The target is an ASCH domain-containing protein from Bacteroidales.

Target sequence: MKTYVITLSRHFLANHKRAGEETHFKEKFLLGQGLIDYDTPALAKIHTIRANYPLWEKRIKEVQEGRAVLSIRQWTGQPYRSKQVEIATLTAENGVGLQRLEFTDCRLRFPYTDSEWTTMVSLAKNDGLSLNDWVDWFGGYALSEPMAIIHFTKFRY

Starting minibinder: MSEERRREIERIVKRFTRKYIRLLRRYVHGQIDEIEYLEGQDVLRKELKRAMRDFTPEQRRAVFKGLRAQAEERMRELLAE

The two are predicted to dock like this:
């Protein structure tokens, strides 16, 4: 049984306006799994967005077919210089899935999942970020290439 | 598909093409900022979902095909000005 790791950032990274602040992605993820009661006004994090769609397409297919699991982890300290702690293990039973995220034209800012429009507002919310923080987080990405929406739940766009 | 539904699809495509163009023009002319533009897109998508609430998946695809053919082309032209 293969294990694929998804590491949730504990802090906003150095190139973000909120660099060093807590993302609270662990709590937001656990809220989205129904594993905690959460009395802060945080959005549930029900997916993550990663580059390299072909890589994740293969990996998520293996999870959905029961040949792999997703290990959701965080670093205990500095990334790549500390131990990771597993937050959860997800399988096909959790509803793990993949959707292709594309943009028609980065100036128009119309995100597509498969053949339908969605919005950056919806993507940000489900990613566990405000719209402003999401736009700043992904502002340096090459939006001309397809991205992978990796779903932690049964929700789909 | 019924003729009634086909005409409804055409009306929705025309109506929302106009709405998306108006929103983009406000952004291009500096009347709203980037965040307001993105929020406006979300409002319009919610309106579009309501207009299509009784549509089959095939009918929804027809709407999006029409919007891509008309709205995106016109919006791209506006951005090129």
């Amino acid at each position: 049984m293969k294990t694929y790791v998804i590491t949730l950032s504990r802090h906003f990274l150095a190139n973000h306006k909120r660099a060093g602040e807590e993302t609270h992605f662990k709590e937001k993820f656990l809220l989205g799994q129904g594993l905690i009661d959460y009395d802060t006004p945080a959005l549930a994090k029900i997916h993550t967005i990663r580059a390299n769609y072909p890589l994740w397409e293969k990996r998520i297919k293996e999870v959905q077919e029961g040949r792999a699991v997703l290990s959701i982890r965080q670093w205990t300290g500095q990334p790549y210089r500390s131990k990771q702690v597993e937050i959860a293990t997800l399988t096909a039973e959790n509803g793990v899935g993949l959707q292709r995220l594309e943009f028609t034209d980065c100036r128009l800012r119309f995100p597509y999942t498969d053949s339908e429009w969605t919005t950056m507002v919806s993507l940000a919310k489900n990613d566990g970020l405000s719209l402003n923080d999401w736009v700043d987080w992904f502002g340096g990405y090459a939006l001309s290439e397809p991205m992978a929406i990796i779903h932690f739940t049964k929700f789909r766009y | 598909m019924s003729e009634e539904r086909r005409r409804e699809i055409e009306r929705i495509v025309k109506r929302f093409t106009r709405k998306y163009i108006r929103l983009l023009r406000r952004y291009v002319h500096g009347q709203i900022d980037e965040i307001e533009y993105l929020e406006g897109q979300d409002v319009l998508r919610k309106e579009l979902k309501r207009a299509m609430r009784d549509f089959t998946p095939e009918q929804r695809r027809a709407v999006f095909k029409g919007l891509r053919a008309q709205a995106e082309e016109r919006m791209r032209e506006l951005l090129a000005e």

Nothing here was measured in a lab: all structures and effects on binding are computed predictions.

## Design 1: Positions 76 and 79

Changing the binder's Arg76 to Tyr and Leu79 to Gln lowered predicted affinity relative to the parent, here the starting design. Leu79, on helix 3, had rested against the target's Arg107 and Leu108, which Arg76 only grazed. The variant could not be placed reliably, so blaming the lost hydrophobic contact is only a guess.

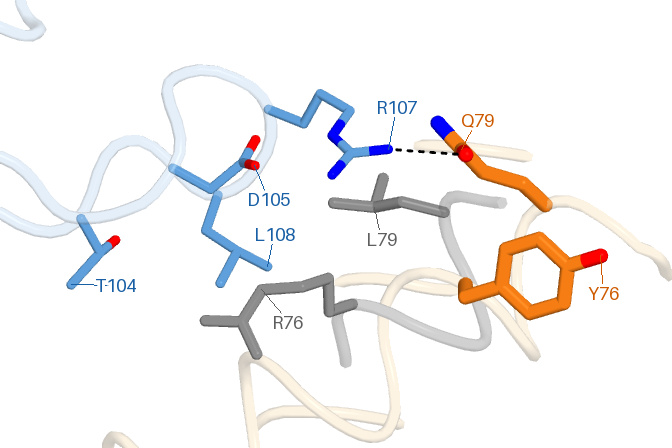
Arg76 to Tyr and Leu79 to Gln, with old side chains gray, new ones orange, and target residues Thr104, Asp105, Arg107 and Leu108 blue. The close-ups each come from a single predicted structure, whose polar contacts are dashed; the description keeps to bonds found in a majority of the models.

## Design 2: Positions 38 and 45

With Leu38 to Tyr and Arg45 to Phe, both on binder helix 2, the modelled interface improved greatly. Tyr38 kept leucine's contacts with the target's Arg109, Met120 and Leu131 and also reached Val135. Phe45 gave up a hydrogen bond to the backbone of target Trp117 but still lay against Trp117, Thr118 and Thr119.

Aromatic rings probably suited these partly hydrophobic surfaces, though neither substitution was tested alone. Elsewhere, binder Leu24 met target Leu108, while Glu72 and Met75 let go of target Thr104 and Phe110, respectively. This design became the parent.

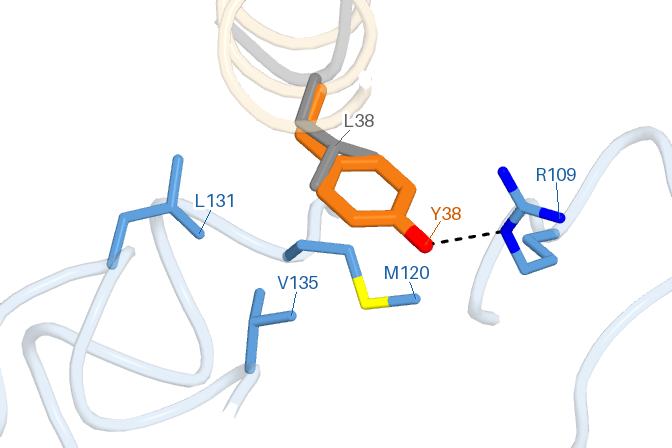
Leu38 to Tyr, with target Arg109, Met120, Leu131 and Val135.

## Design 3: Positions 24 and 79

Leu24 to Lys with Leu79 to Ile came out far behind in the prediction. On binder helix 1, Lys24 traded contact with target Leu108 for contact with Arg107 and a hydrogen bond to its backbone. Ile79 touched target Arg107 just as leucine had. Placing a positive charge beside that arginine may have cost more than the new bond repaid.

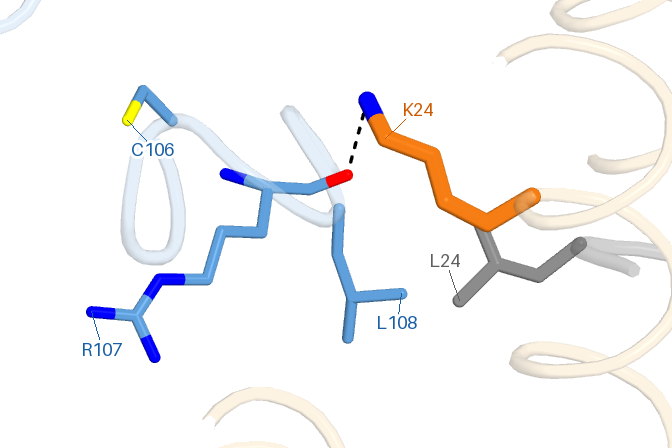
Leu24 to Lys, with target Cys106, Arg107 and Leu108.

## Design 4: Positions 38 and 45

The modelled interface deteriorated sharply with Tyr38 to Gln and Phe45 to Asn. The new amides hydrogen-bonded to the target backbone at Arg109 and Trp117, but their packing shrank to target Met120 and Thr119. Polar bonds apparently could not replace the broad coverage of the rings.

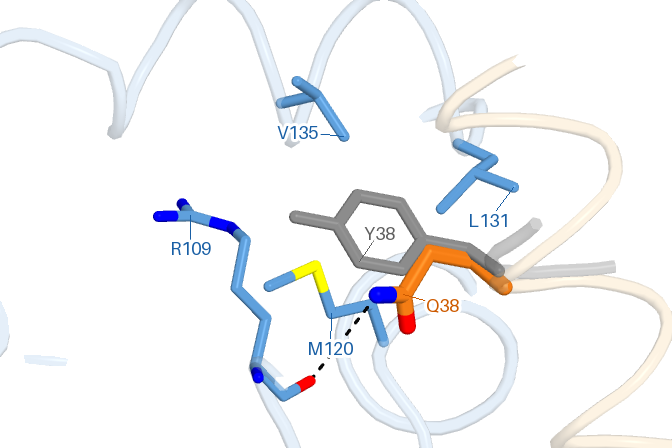
Tyr38 to Gln, beside target Arg109, Met120, Leu131 and Val135.

## Design 5: Positions 24 and 75

Together, Leu24 to Ala and Met75 to Glu were predicted to be helpful. Ala24, though smaller, still touched target Leu108. Glu75 also stayed against Leu108, exchanging methionine's contact with target Arg107 for a hydrogen bond to Thr104. The binder's Phe16 and Leu79 picked up contacts with target Phe110 and Leu108, respectively.

Glutamate can pack with its stem while its tip accepts a hydrogen bond, and alanine may have let the helices settle closer. Either could explain the gain, and both passed into the new parent.

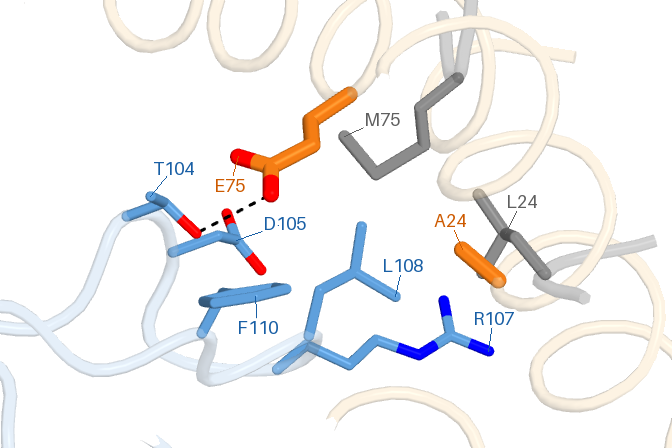
Leu24 to Ala and Met75 to Glu, with target Thr104, Arg107, Leu108 and Phe110.

## Design 6: Positions 41 and 75

Predicted affinity was much lower after Gln41 to Tyr and Glu75 to Trp. Binder Gln41 had hydrogen-bonded to the backbone of target Leu108, and Glu75 to target Thor104. The rings still packed against the target but made neither bond, and a new salt bridge from binder Lys49 to target Glu116 did not rescue the design. Bulk seemed a poor trade for well-placed polar groups.

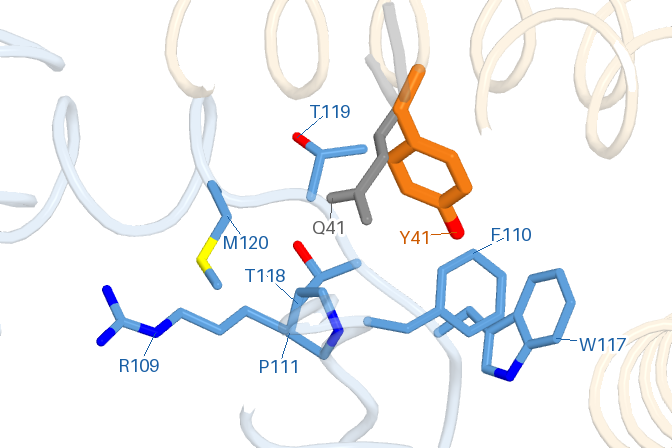
Gln41 to Tyr, among target residues including Phe110 and Thr119.

## Design 7: Positions 10 and 31

Glu10 to Arg and Gln31 to Lys were predicted to be harmless. Neither binder position, one on helix 1 and one in a loop, made lasting contact with the target before or after, which probably explains why the charge changes mattered little. With nothing gained, the parent was kept.

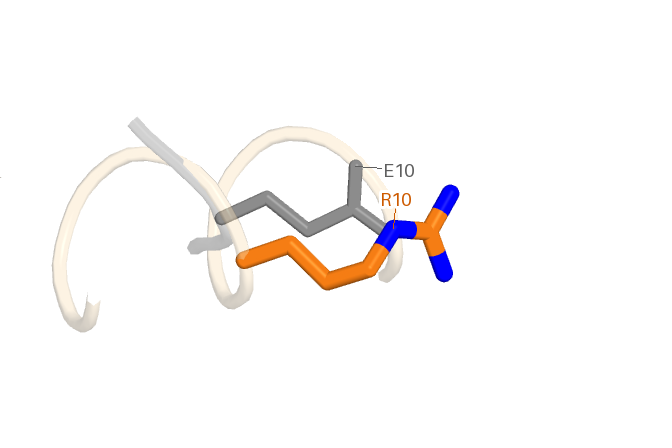
Glu10 to Arg, with no target residue near enough to draw.

## Design 8: Positions 16 and 72

Phe16 to Asp with Glu72 to Pro finished about level with the parent in the prediction. Asp16 swapped contact with target Phe110 for a salt bridge to Arg107, while position 72 lost only a glancing touch. The binder's Tyr20 and Tyr38 gained hydrogen bonds, but Glu75 lost its bond to target Thor104, and some packing disappeared. Gains and losses may have cancelled, and neither substitution was kept.

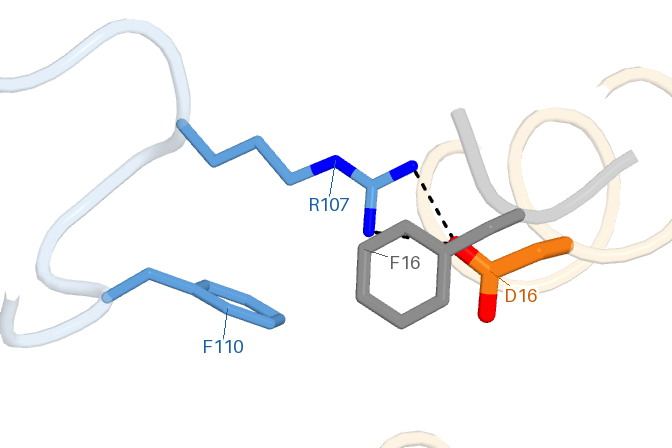
Phe16 to Asp, with target Arg107 and Phe110.

## Design 9: Positions 28 and 41

The design carrying Val28 to Met and Gln41 to Leu was far inferior by the score. Binder position 28 shifted from target Arg107 to Leu108. Leu41 stayed against target Phe110, but its side chain could not hydrogen-bond to the Leu108 backbone. Tyrosine had lost the same bond, suggesting that glutamine's amide mattered here.

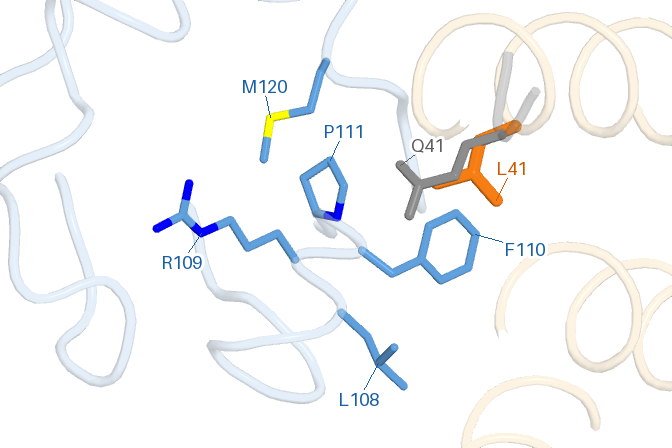
Gln41 to Leu, near target Leu108, Arg109 and Phe110.

## Design 10: Positions 42 and 72

Predicted affinity hardly moved with Asp42 to Asn and Glu72 to His. Like aspartate, Asn42 hydrogen-bonded to target Thr119 and sat against Thr119 and Val121, so the negative charge appeared dispensable. His72 found no stable partner on the target. The parent stayed as it was.

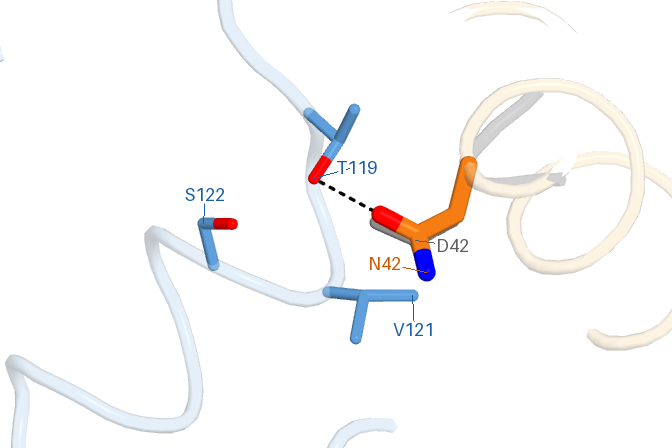
Asp42 to Asn, with target Thr119, Val121 and Ser122.

## Design 11: Positions 24 and 61

Ala24 to Ser and Arg61 to Phe were predicted to be harmful as a pair. Ser24 still touched target Leu108, and Phe61 leaned on target Ser115, which arginine had only brushed. These contacts do not readily explain the decline.

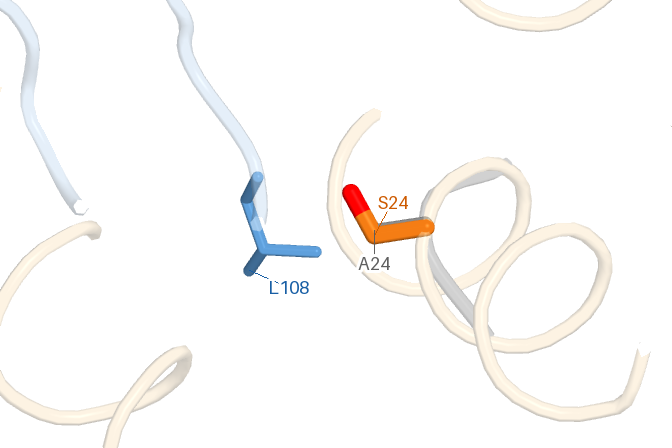
Ala24 to Ser, beside target Leu108.

## Design 12: Positions 35 and 42

Ile35 to Thr with Asp42 to Asn came out behind in the prediction. On binder helix 2, Ile35 had nestled against Leu131, Asn132 and Val135 of a target helix, whereas threonine offered only a hydrogen bond to Asn132. Since Asn42 kept its contacts and had been tolerated in design 10, the lost packing at position 35 was the likelier cause.

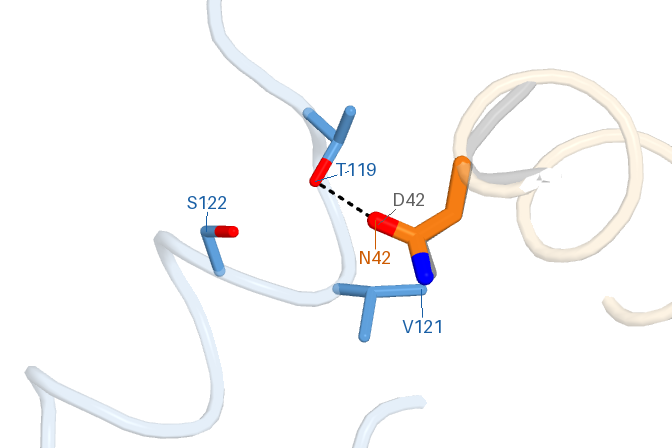
Asp42 to Asn, near target Thr119, Val121 and Ser122.

## Design 13: Positions 42 and 45

Combining Asp42 to Asn with Phe45 to Thr left predicted affinity far lower. Asn42 again behaved like aspartate, but the short Thr45 reached only target Thr119, losing Trp117 and Thr118. Binder Phe16 also came away from target Phe110. This pointed to the Phe45 ring as an important part of the interface.

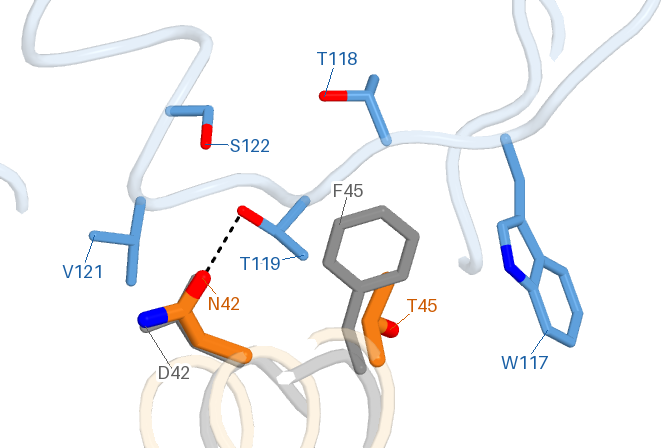
Asp42 to Asn and Phe45 to Thr, with target Trp117, Thr118, Thr119 and Val121.

## Design 14: Positions 42 and 79

Asp42 to Lys plus Leu79 to Phe was predicted to be very harmful. In the parent, Asp42 bonded to target Thr119, and Leu79 lay against target Arg107 and Leu108. No reliable binding arrangement emerged for the variant, so it remained unclear whether the long, positive lysine, the bulkier ring or both were responsible.

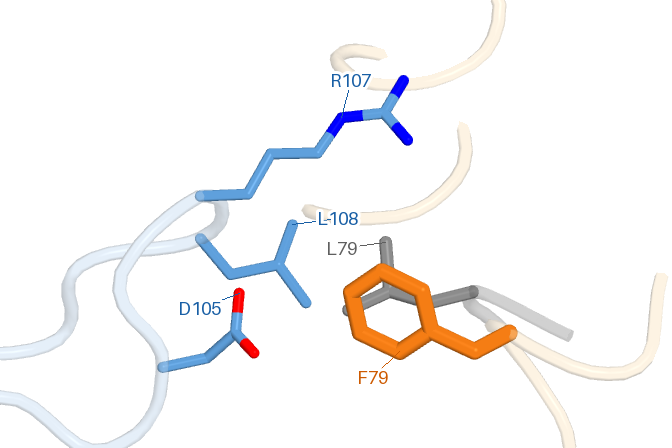
Leu79 to Phe, overlaid on the parent's pose, with target Asp105, Arg107 and Leu108.

## Design 15: Positions 75 and 78

With Glu75 to Val and Leu78 to Met, the modelled interface deteriorated. Val75 touched target Asp105 and Leu108 but could not bond to Thr104, while binder position 78 only skimmed target Leu108 either way. The missing bond may have contributed, although design 8 had lost it at no net cost.

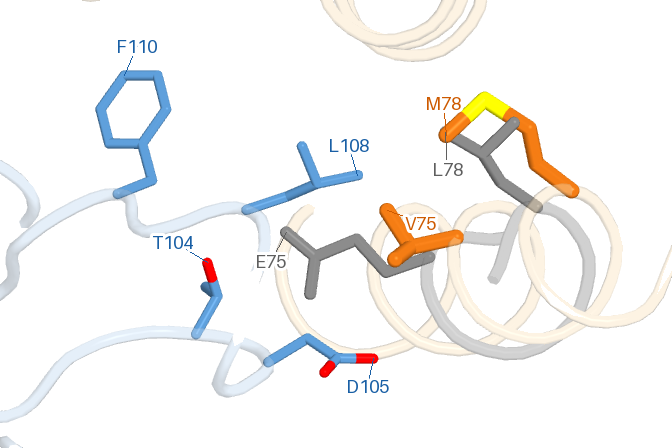
Glu75 to Val and Leu78 to Met, with target Thr104, Asp105, Leu108 and Phe110.

## Design 16: Positions 35 and 39

Ile35 to Ser with Glu39 to Val was markedly inferior by the score. Like threonine before it, Ser35 hydrogen-bonded to target Asn132 but gave up isoleucine's packing. Val39 scarcely reached target Leu131, against which Glu39 had rested. Both substitutions withdrew from the same hydrophobic patch, which may explain the large drop.

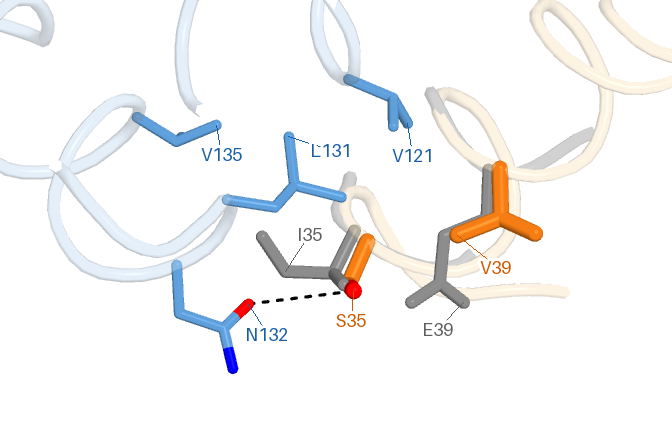
Ile35 to Ser and Glu39 to Val, with target Val121, Leu131, Asn132 and Val135.

## What this target wants

Design 5 was the best overall, far ahead of the start in the prediction and with a confidently modelled interface. It carried Leu24 to Ala, Leu38 to Tyr, Arg45 to Phe and Met75 to Glu.

Final sequence: MSEERRREIERIVKRFTRKYIRLARRYVHGQIDEIEYYEGQDVLFKELKRAMRDFTPEQRRAVFKGLRAQAEERERELLAE

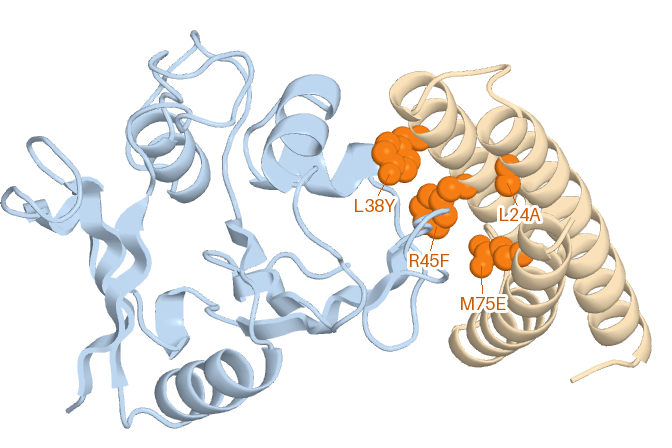
The final complex, with the target pale blue, the binder pale orange and side chains changed from the start as orange spheres.

The predictions favor broad packing from binder helix 2: a hydrophobic Ile35 and an aromatic Tyr38 against the target's Leu131 and Val135, and another ring, Phe45, over target Trp117 to Thr119. Between these they favor polar side chains, with Gln41 bonding to the backbone of target Leu108, and Asp or Asn at 42 bonding to target Thr119. The binder's Glu34 salt bridge to target Arg109 and Tyr37 bond to the Leu108 backbone also appeared in the final model, but neither position was varied.

Around target Leu108, the favored combination is a small Ala24, a hydrogen-bonding Glu75 and an aliphatic Leu79. Binder positions 10, 16, 31 and 72 appeared more tolerant.

Because substitutions came in pairs, preferences at single positions remain inferences. With that caution, the predictions argue against small polar residues at binder positions 35, 38 and 45, lysine at 24 or 42, and replacements at 41 that give up the backbone hydrogen bond.